# Mutations in a minibinder designed against a DUF3788 protein

The target is a DUF3788 domain-containing protein from Bacillota.

Target sequence: MLEKVPTSEDLISLIGKPLFEVWTSLCNMIDQKYDMEHLWNDGGKAWAYEYKYRRGGKTLCALYAKENCFGFMVIFGKNEREKFEEDKQNYSIEVQKIYNEAKTYHDGKWMMFELTDASLITDMEKLLLIKRKPNKK

Starting binder sequence: MSLREEAQELFEELAKLGREKKISIMQRMLLDYFHDKFMGEDEDGEKLSDEELEELIKDFKELIKELKQ

Predicted complex (target, then binder):
């Protein structure tokens, strides 16, 4: 966990205001459905920040930010991959492509979606439903 | 020794190795993923099956081997 959490101004400076608005919309969607802990971490060599959604020691997803770019990561184990495969054709072509190209590493299929606008947020919501049932309403 | 107890011992060894070695970001994220799978089920009331525990034990052993190199 970072001792100094980035502010909204820090994020806007890093990724730009249009992407910050997409980031906020994505976070609002998650927050409306899931009661999760929110954790800021360093983003390692590739990213500046990691913003993780977790509860009970289990991570739902994470958002990553770097200069002019942010990504949404979700990891599918075997059971989640089987569920996704049943409904794969109902996702956008971009999501299908990222899924097909993502590598499975120690049973986790690591999907990083670099968002440029809000068009994929509905698909991201569907992916989260595979990982966990909403615990709000 | 139960599967859960074996997995616990291996996970503790992994955590120790993660603290002692300079690991890559990918290895950090993998340790986090393993923590989520192994520890995260307790609060949801769902428990790992024996098959899932056996798969985790295999993965833990493989990563321990990688980190010791």
């Amino acid at each position: 966990m970072l001792e100094k959490v980035p502010t909204s101004e820090d994020l806007i400076s890093l990724i730009g205001k249009p992407l910050f608005e997409v980031w906020t919309s994505l976070c609002n969607m998650i927050d409306q459905k899931y009661d999760m802990e929110h954790l800021w971490n360093d983003g390692g060599k590739a990213w500046a920040y990691e913003y993780k959604y977790r509860r009970g020691g289990k991570t739902l997803c994470a958002l990553y930010a770097k200069e002019n770019c942010f990504g949404f990561m979700v990891i599918f184990g075997k059971n989640e991959r089987e569920k996704f495969e049943e409904d794969k054709q109902n996702y956008s072509i971009e999501v299908q492509k990222i899924y097909n190209e993502a590598k499975t590493y120690h049973d986790g299929k690591w999907m990083m979606f670099e968002l440029t606008d809000a068009s994929l947020i509905t698909d991201m919501e569907k992916l989260l439903l595979i990982k966990r049932k909403p615990n709000k309403k | 020794m139960s599967l859960r107890e074996e997995a616990q011992e291996l996970f503790e060894e992994l955590a120790k190795l993660g603290r002692e070695k300079k690991i890559s970001i990918m290895q950090r994220m993998l340790l986090d993923y393993f923590h989520d799978k192994f520890m995260g089920e307790d609060e949801d009331g769902e428990k790992l099956s024996d098959e899932e525990l056996e798969e985790l034990i295999k993965d833990f052993k493989e990563l321990i081997k990688e980190l010791k190199q």

All structures and effects described here are computational predictions, with no laboratory measurement behind them.

## L30H/F34L/M39R

The starting binder is the first working design. L30H/F34L/M39R alters its second helix, where L30 contacts target Y105, H106 and W110, F34 meets target H106, and M39 has no lasting partner. The mutant is predicted to bind worse and cannot be placed reliably. A polar histidine may suit the aromatic patch poorly.

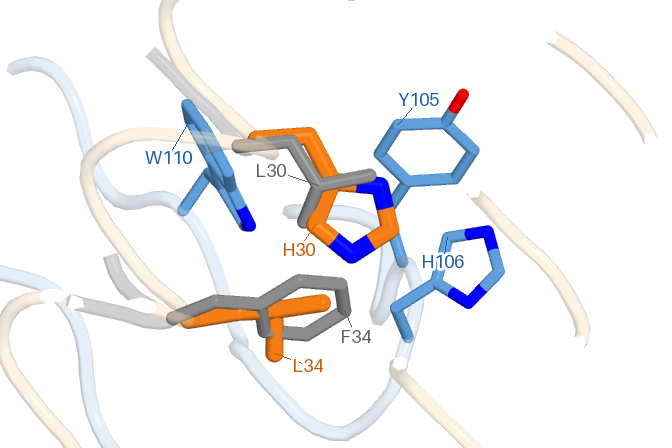
L30H and F34L are overlaid on the earlier pose near target Y105, H106 and W110, with old side chains gray, new ones orange and target residues blue. Only one of the repeated predictions is pictured each time, with dashes for its possible hydrogen bonds; the text goes by what most predictions agree on, which may be fewer bonds.

## M29L/F34L/D42G

Binder M29 rests against target M73 and W110, and F34 against target H106; binder D42 makes no stable contact. M29L/F34L/D42G is predicted to weaken binding, and the pose becomes uncertain. Leucine may lack methionine's reach, or glycine may loosen the helix.

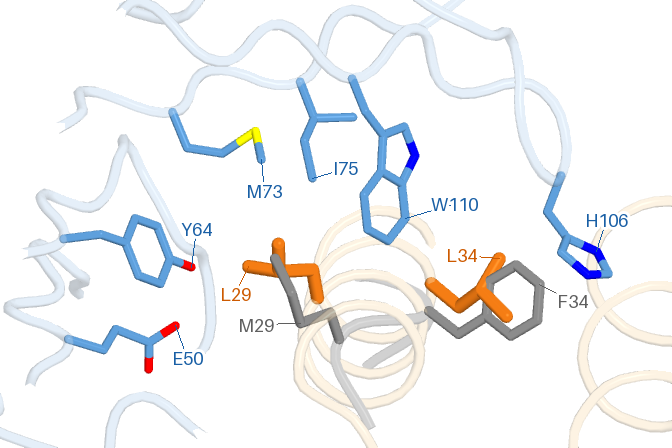
M29L and F34L are shown with target M73, H106 and W110.

## M26S/L30I/E62G

M26S/L30I/E62G replaces two binder residues lying on target Y105 and W110, along with E62 in the third helix, which, like L30, touches target H106. The combination is predicted to be harmful. No dependable pose emerges, but all three replacements favor helices less, and two remove considerable packing surface.

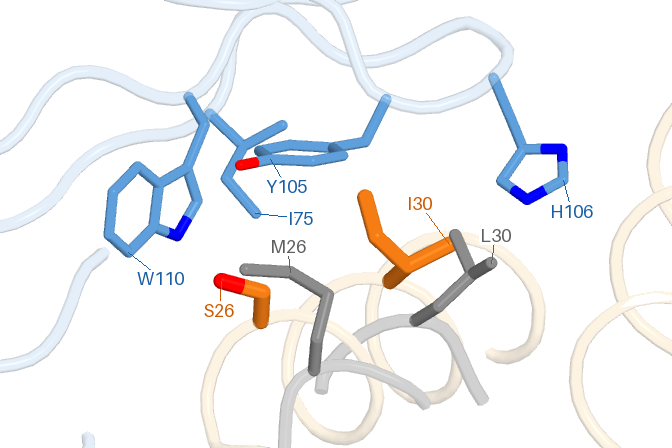
L30I and M26S appear beside target Y105, H106 and W110.

## D36L/K37I/E41K

Binder D36 hydrogen-bonds to target T59, K37 pairs with target D107, and E41 grazes target K58. D36L/K37I/E41K is predicted to destabilize the complex, leaving its geometry unresolved. A plausible cause is that leucine and isoleucine side chains cannot supply those polar bonds.

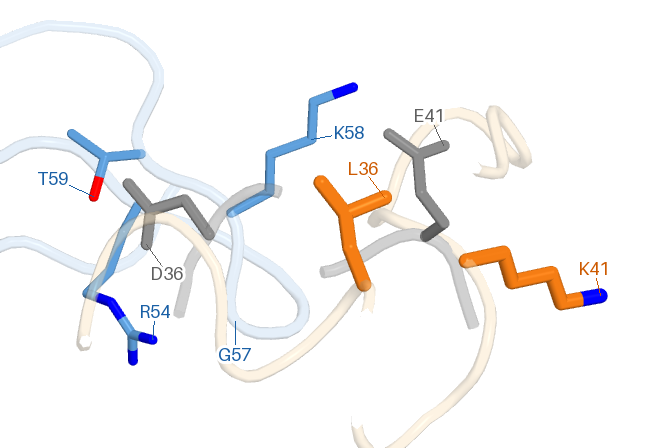
D36L and E41K are overlaid on the earlier pose near target R54, K58 and T59.

## M26E/D32E/E41N

Still in the starting binder, M26 lies on target Y105 and W110, D32 forms a salt bridge with target K52, and E41 skims target K58. M26E/D32E/E41N is predicted to strengthen binding greatly and becomes the working design.

Binder E32 now bridges both K52 and R54 on a target strand and hydrogen-bonds to target T59. E26 retains contact with target W110, while binder N41 has no regular partner. Glutamate's extra methylene probably lets position 32 reach both positive charges, although this mutation is not tested alone.

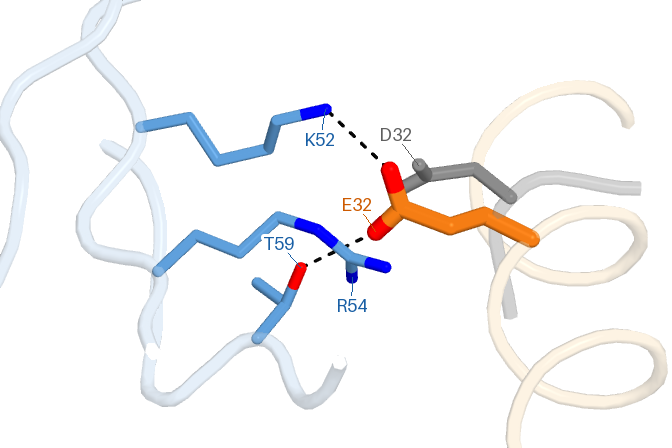
D32E is shown with target K52, R54 and T59.

## K22N/E55D/K58A

In the new working design, loop residue K22 has no stable contact, E55 pairs with target K78, and both E55 and binder K58 lean on target H106. K22N/E55D/K58A is predicted to bind better, and all three mutations are carried forward.

Binder N22 gains contact with target K45, D55 preserves both partners, and A58 only brushes target H106. Removing two lysines may reduce repulsion from this lysine-rich target surface.

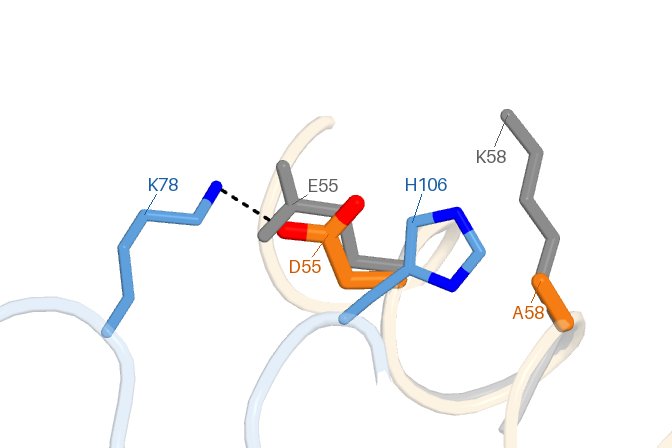
Binder mutations E55D and K58A appear with target K78 and H106.

## I23S/E26V/D55N

I23S/E26V/D55N changes a loop residue without lasting contacts, the glutamate on target W110, and the aspartate beside target K78 and H106. Binding is predicted to weaken sharply. Binder V26 and N55 still touch the same rings, but the salt bridge from position 55 disappears, as does the hydrogen bond from binder Y33 to target G77. These losses do not identify the cause, which could also lie at position 23 or 26.

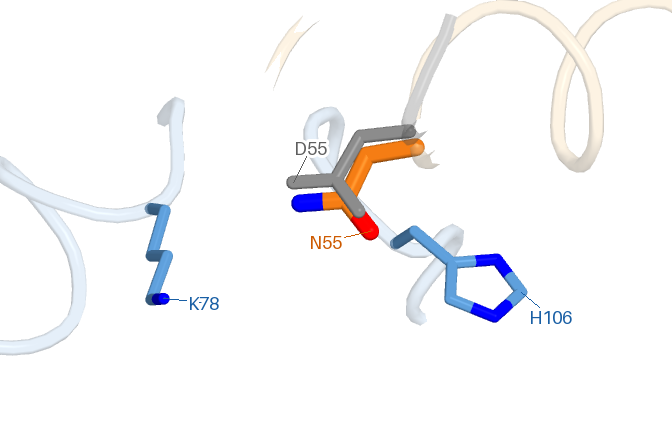
D55N is shown beside target K78 and H106.

## M29L/L30F/K47L

Binder M29 sits among target K52, T59 and M73, L30 lies on target Y105 and W110, and loop residue K47 has no consistent partner. M29L/L30F/K47L is predicted to be very harmful. L29 contacts target M73 and W110, F30 adds target G108, and binder N22 and I25 lose target K45 and W110, respectively. The altered shapes may shift the helix at its neighbors' expense.

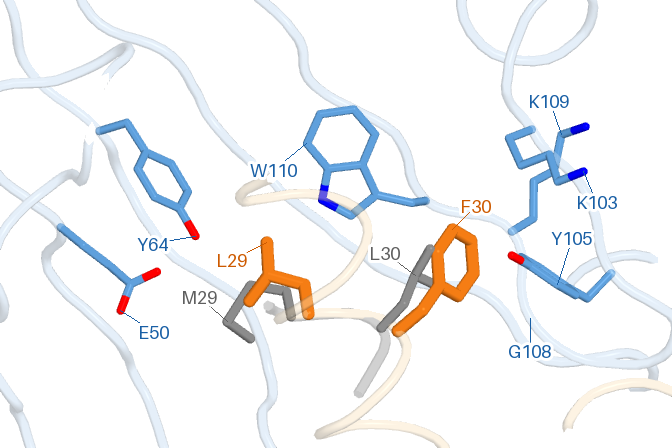
M29L and L30F appear with target Y105, G108 and W110.

## M29L/L30F/K65E

M29L/L30F/K65E combines the same two central mutations with a charge reversal at binder K65, which makes no stable target contact. This mutant is also predicted to bind much worse. L29 keeps only target M73, and F30 again reaches target G108. The recurrence points toward the shared pair without separating its members.

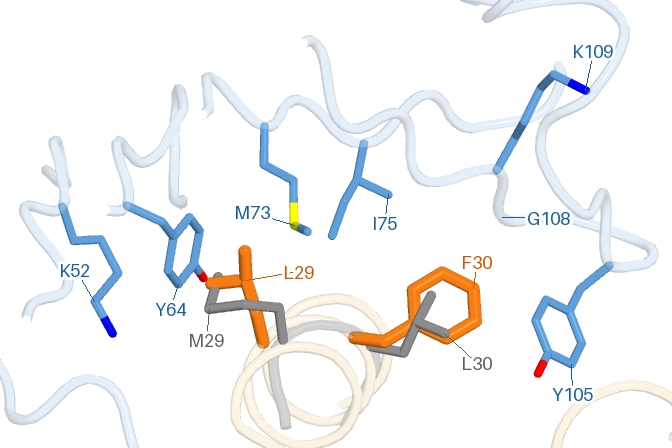
M29L and L30F are shown near target K52, M73, Y105 and G108.

## I25V/K37H/L63A

Binder I25 nestles against target W47, Y64 and W110, K37 pairs with target D107, and L63 lightly touches target Y105. I25V/K37H/L63A is predicted to destabilize the complex severely, with no trustworthy pose. Smaller side chains may leave packing gaps, and a mostly neutral histidine would replace lysine's charge poorly.

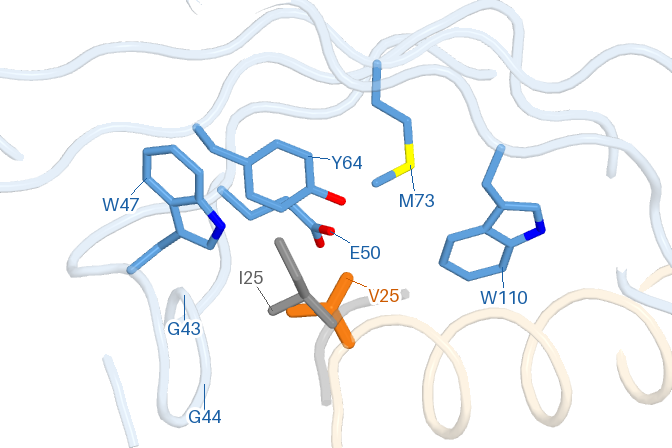
I25V is shown with target W47, Y64 and W110.

## L30F/F34L/E66Y

L30F/F34L/E66Y changes three binder residues around target Y105; L30 also meets target W110, and E66 pairs with target K103. The prediction is much weaker binding. F30 contacts target I75, Y105 and G108, while L34 and Y66 hold no lasting contacts. Dismantling the interactions around target Y105 and K103 probably contributes.

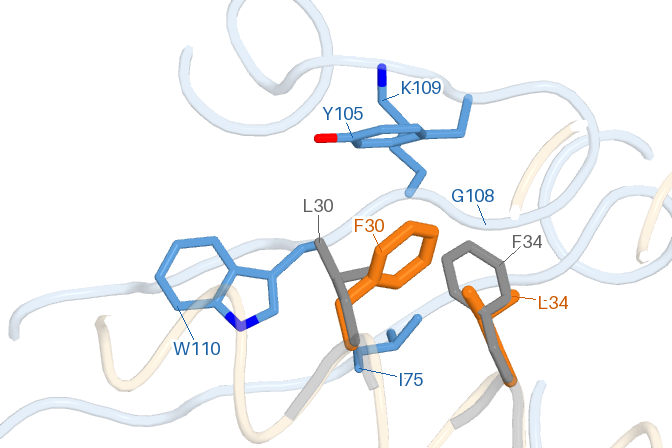
L30F and F34L appear beside target I75, Y105 and G108.

## K47E/D55F/L63M

Binder K47 lacks a regular partner, D55 engages target K78 and H106, and L63 grazes target Y105. K47E/D55F/L63M is predicted to be harmless but offers no clear gain, so the working design stands. F55 still rests on target H106, although both it and binder E51 lack the former salt bridges to target K78. Those bridges seem dispensable, unless new packing compensates.

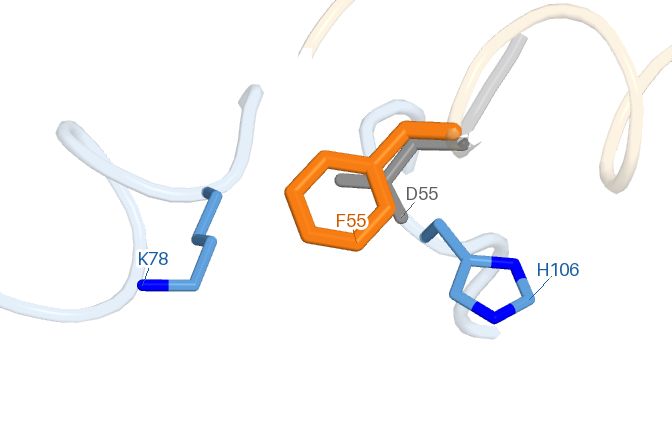
D55F is shown with target K78 and H106.

## E32K/D36N/E66N

E32K/D36N/E66N removes three binder carboxylates: E32 pairs with target K52 and R54, D36 with target R54, and E66 with target K103. The mutant is predicted to bind far worse, and its placement is uncertain. Lost charge pairing is the likely reason, compounded by a lysine facing two positive residues.

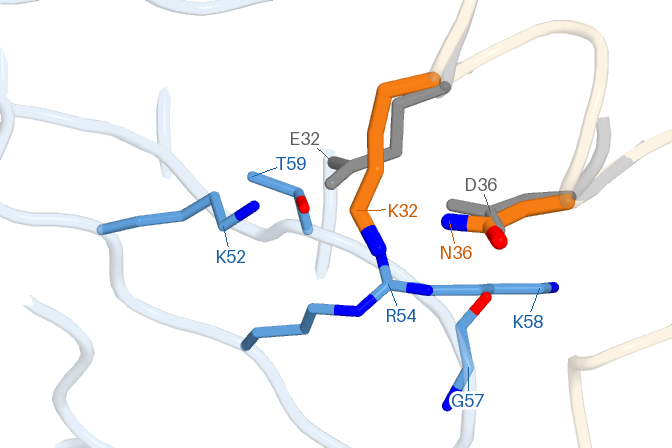
E32K and D36N are overlaid on the earlier pose near target K52, R54 and T59.

## E26F/R28P/E62N

Binder E26 touches target W110, R28 forms salt bridges with target D42 and E50, and E62 meets target K103 and Y105. E26F/R28P/E62N is predicted to be highly damaging to binding. No reliable pose is available, but proline cannot replace arginine's charge and may distort the second helix.

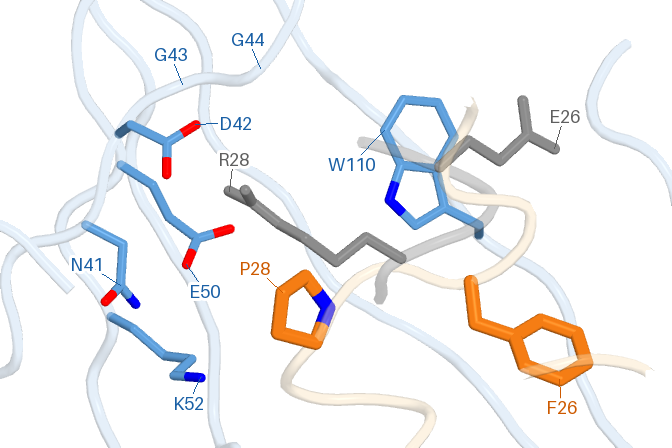
R28P and E26F are overlaid on the earlier pose near target D42, E50 and W110.

## L30F/F34L/E66M

L30F/F34L/E66M returns to the three binder residues around target Y105, now replacing the partner of target K103 with methionine. It is predicted to weaken binding greatly. M66 touches target Y105 without the former polar bonds, L34 disengages, and F30 adds target G108. Every mutant containing L30F fares badly, suggesting that the ring fits poorly, though it never appears alone.

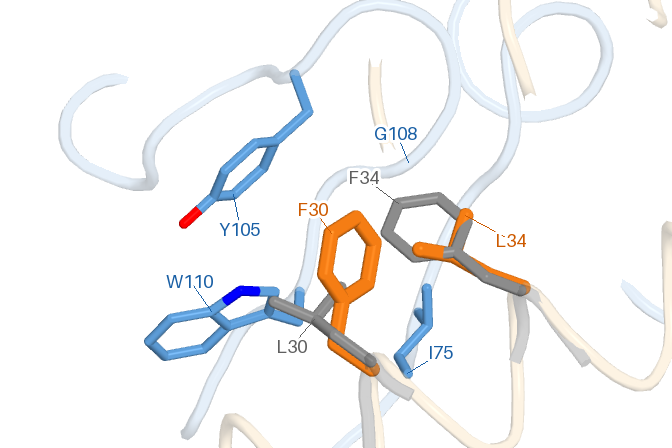
L30F and F34L are shown near target Y105, G108 and W110.

## I25V/L30M/D59N

Binder I25 and L30 cover target aromatic residues, while D59 hydrogen-bonds to the target loop at H106 and D107. I25V/L30M/D59N is predicted to destabilize the complex markedly. V25 loses target W110, and N59 keeps a hydrogen bond only to the target H106 backbone. M30 spreads onto target I75 and G108, but binder Y33 loses its bonds to the target backbone. Broader packing apparently cannot offset the disrupted polar network.

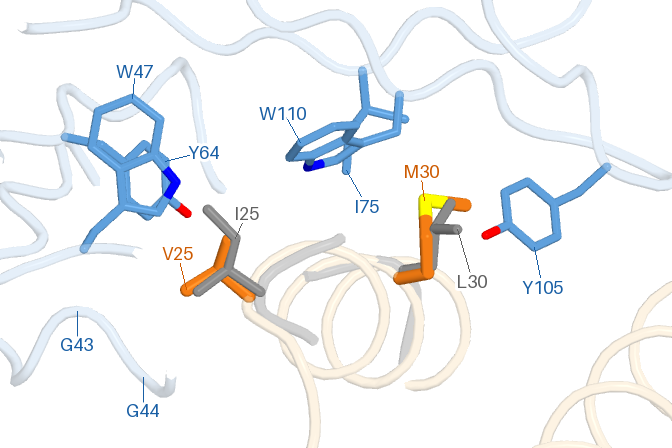
I25V and L30M appear with target W47, Y64, Y105 and W110.

## I23G/E32R/D36E

Binder I23 has no stable contact, E32 bridges target K52 and R54, and D36 also pairs with target R54. Much worse binding is predicted for I23G/E32R/D36E. R32 puts a positive charge near target K52, while E36 turns toward target G57, K58 and T59. Exchanging attraction for repulsion probably matters, consistent with the E32K mutant.

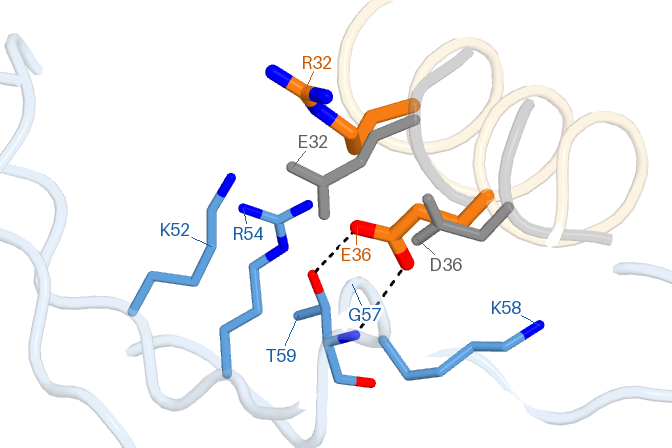
D36E and E32R are shown with target K52, R54 and T59.

## I25M/R28Q/L30M

I25M/R28Q/L30M changes two binder residues on the target's aromatic surface and the arginine paired with target D42 and E50. The mutations are predicted to weaken binding. M25 adds target M112, and M30 trades target W110 for I75 and G108, but Q28 has no lasting partner. Losing the arginine's bonds may outweigh the added packing.

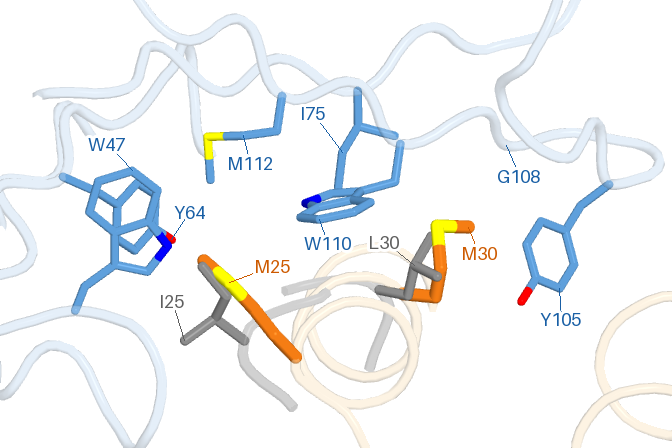
I25M and L30M appear beside target W47, Y105, W110 and M112.

## S49N/D55E/L63M

Binder S49 lies in a loop without stable contacts, D55 meets target K78 and H106, and L63 skims target Y105. S49N/D55E/L63M is predicted to leave binding essentially unchanged and is not retained. E55 keeps both partners and M63 remains marginal, suggesting that either acidic side chain serves at position 55.

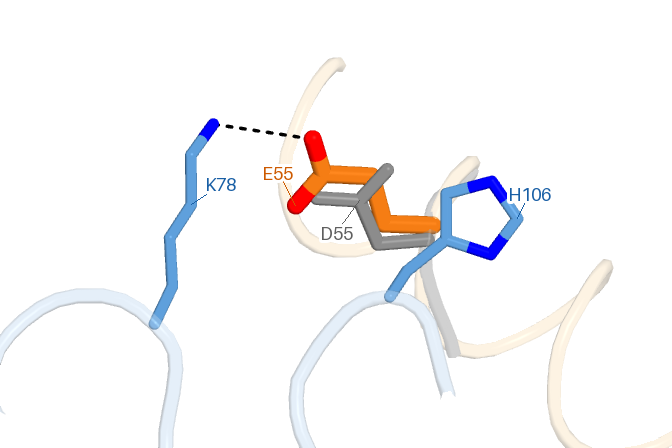
D55E is shown beside target K78 and H106.

## The final design and what the predictions favor

The best design carries M26E/D32E/E41N and K22N/E55D/K58A. It has a confidently modelled interface and is predicted to bind far better than the starting binder.

Final sequence: MSLREEAQELFEELAKLGREKNISIEQRMLLEYFHDKFMGNDEDGEKLSDEELEDLIADFKELIKELKQ

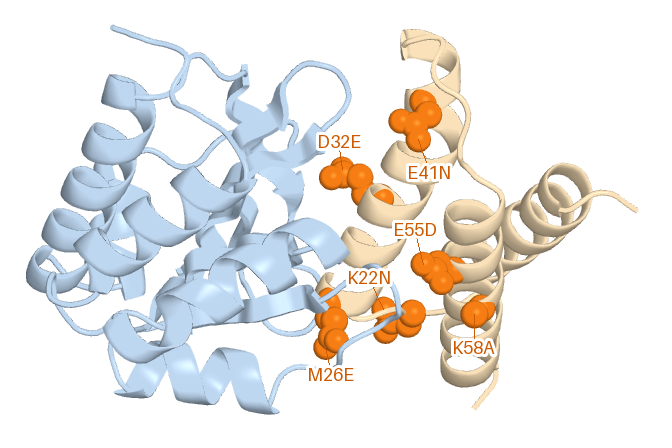
The final complex is shown with the target pale blue, the binder pale orange and side chains differing from the start as orange spheres.

The predictions favor a second helix with a closely fitted hydrophobic face: I25 against target W47, Y64 and W110, an unbranched M29 against target M73, and L30 and F34 against target Y105. Binder Y33 adds packing and hydrogen bonds to the target backbone. Because mutations come in groups, these individual preferences are inferences.

Around that face, complementary charges are favored. Binder E32 and D36 meet the target's K52 and R54 patch, and E62 and E66 meet target K103. Positive residues suit position 28, opposite target D42 and E50, and position 37, opposite target D107. Aspartate at binder position 59 holds the target's H106 loop, whereas position 55 accepts aspartate, glutamate or phenylalanine.

The predictions argue against a positive charge at binder position 32, loss of R28, a shorter side chain at 25, leucine at 29 or 34, phenylalanine at 30, and glycine or proline within the contacting helices.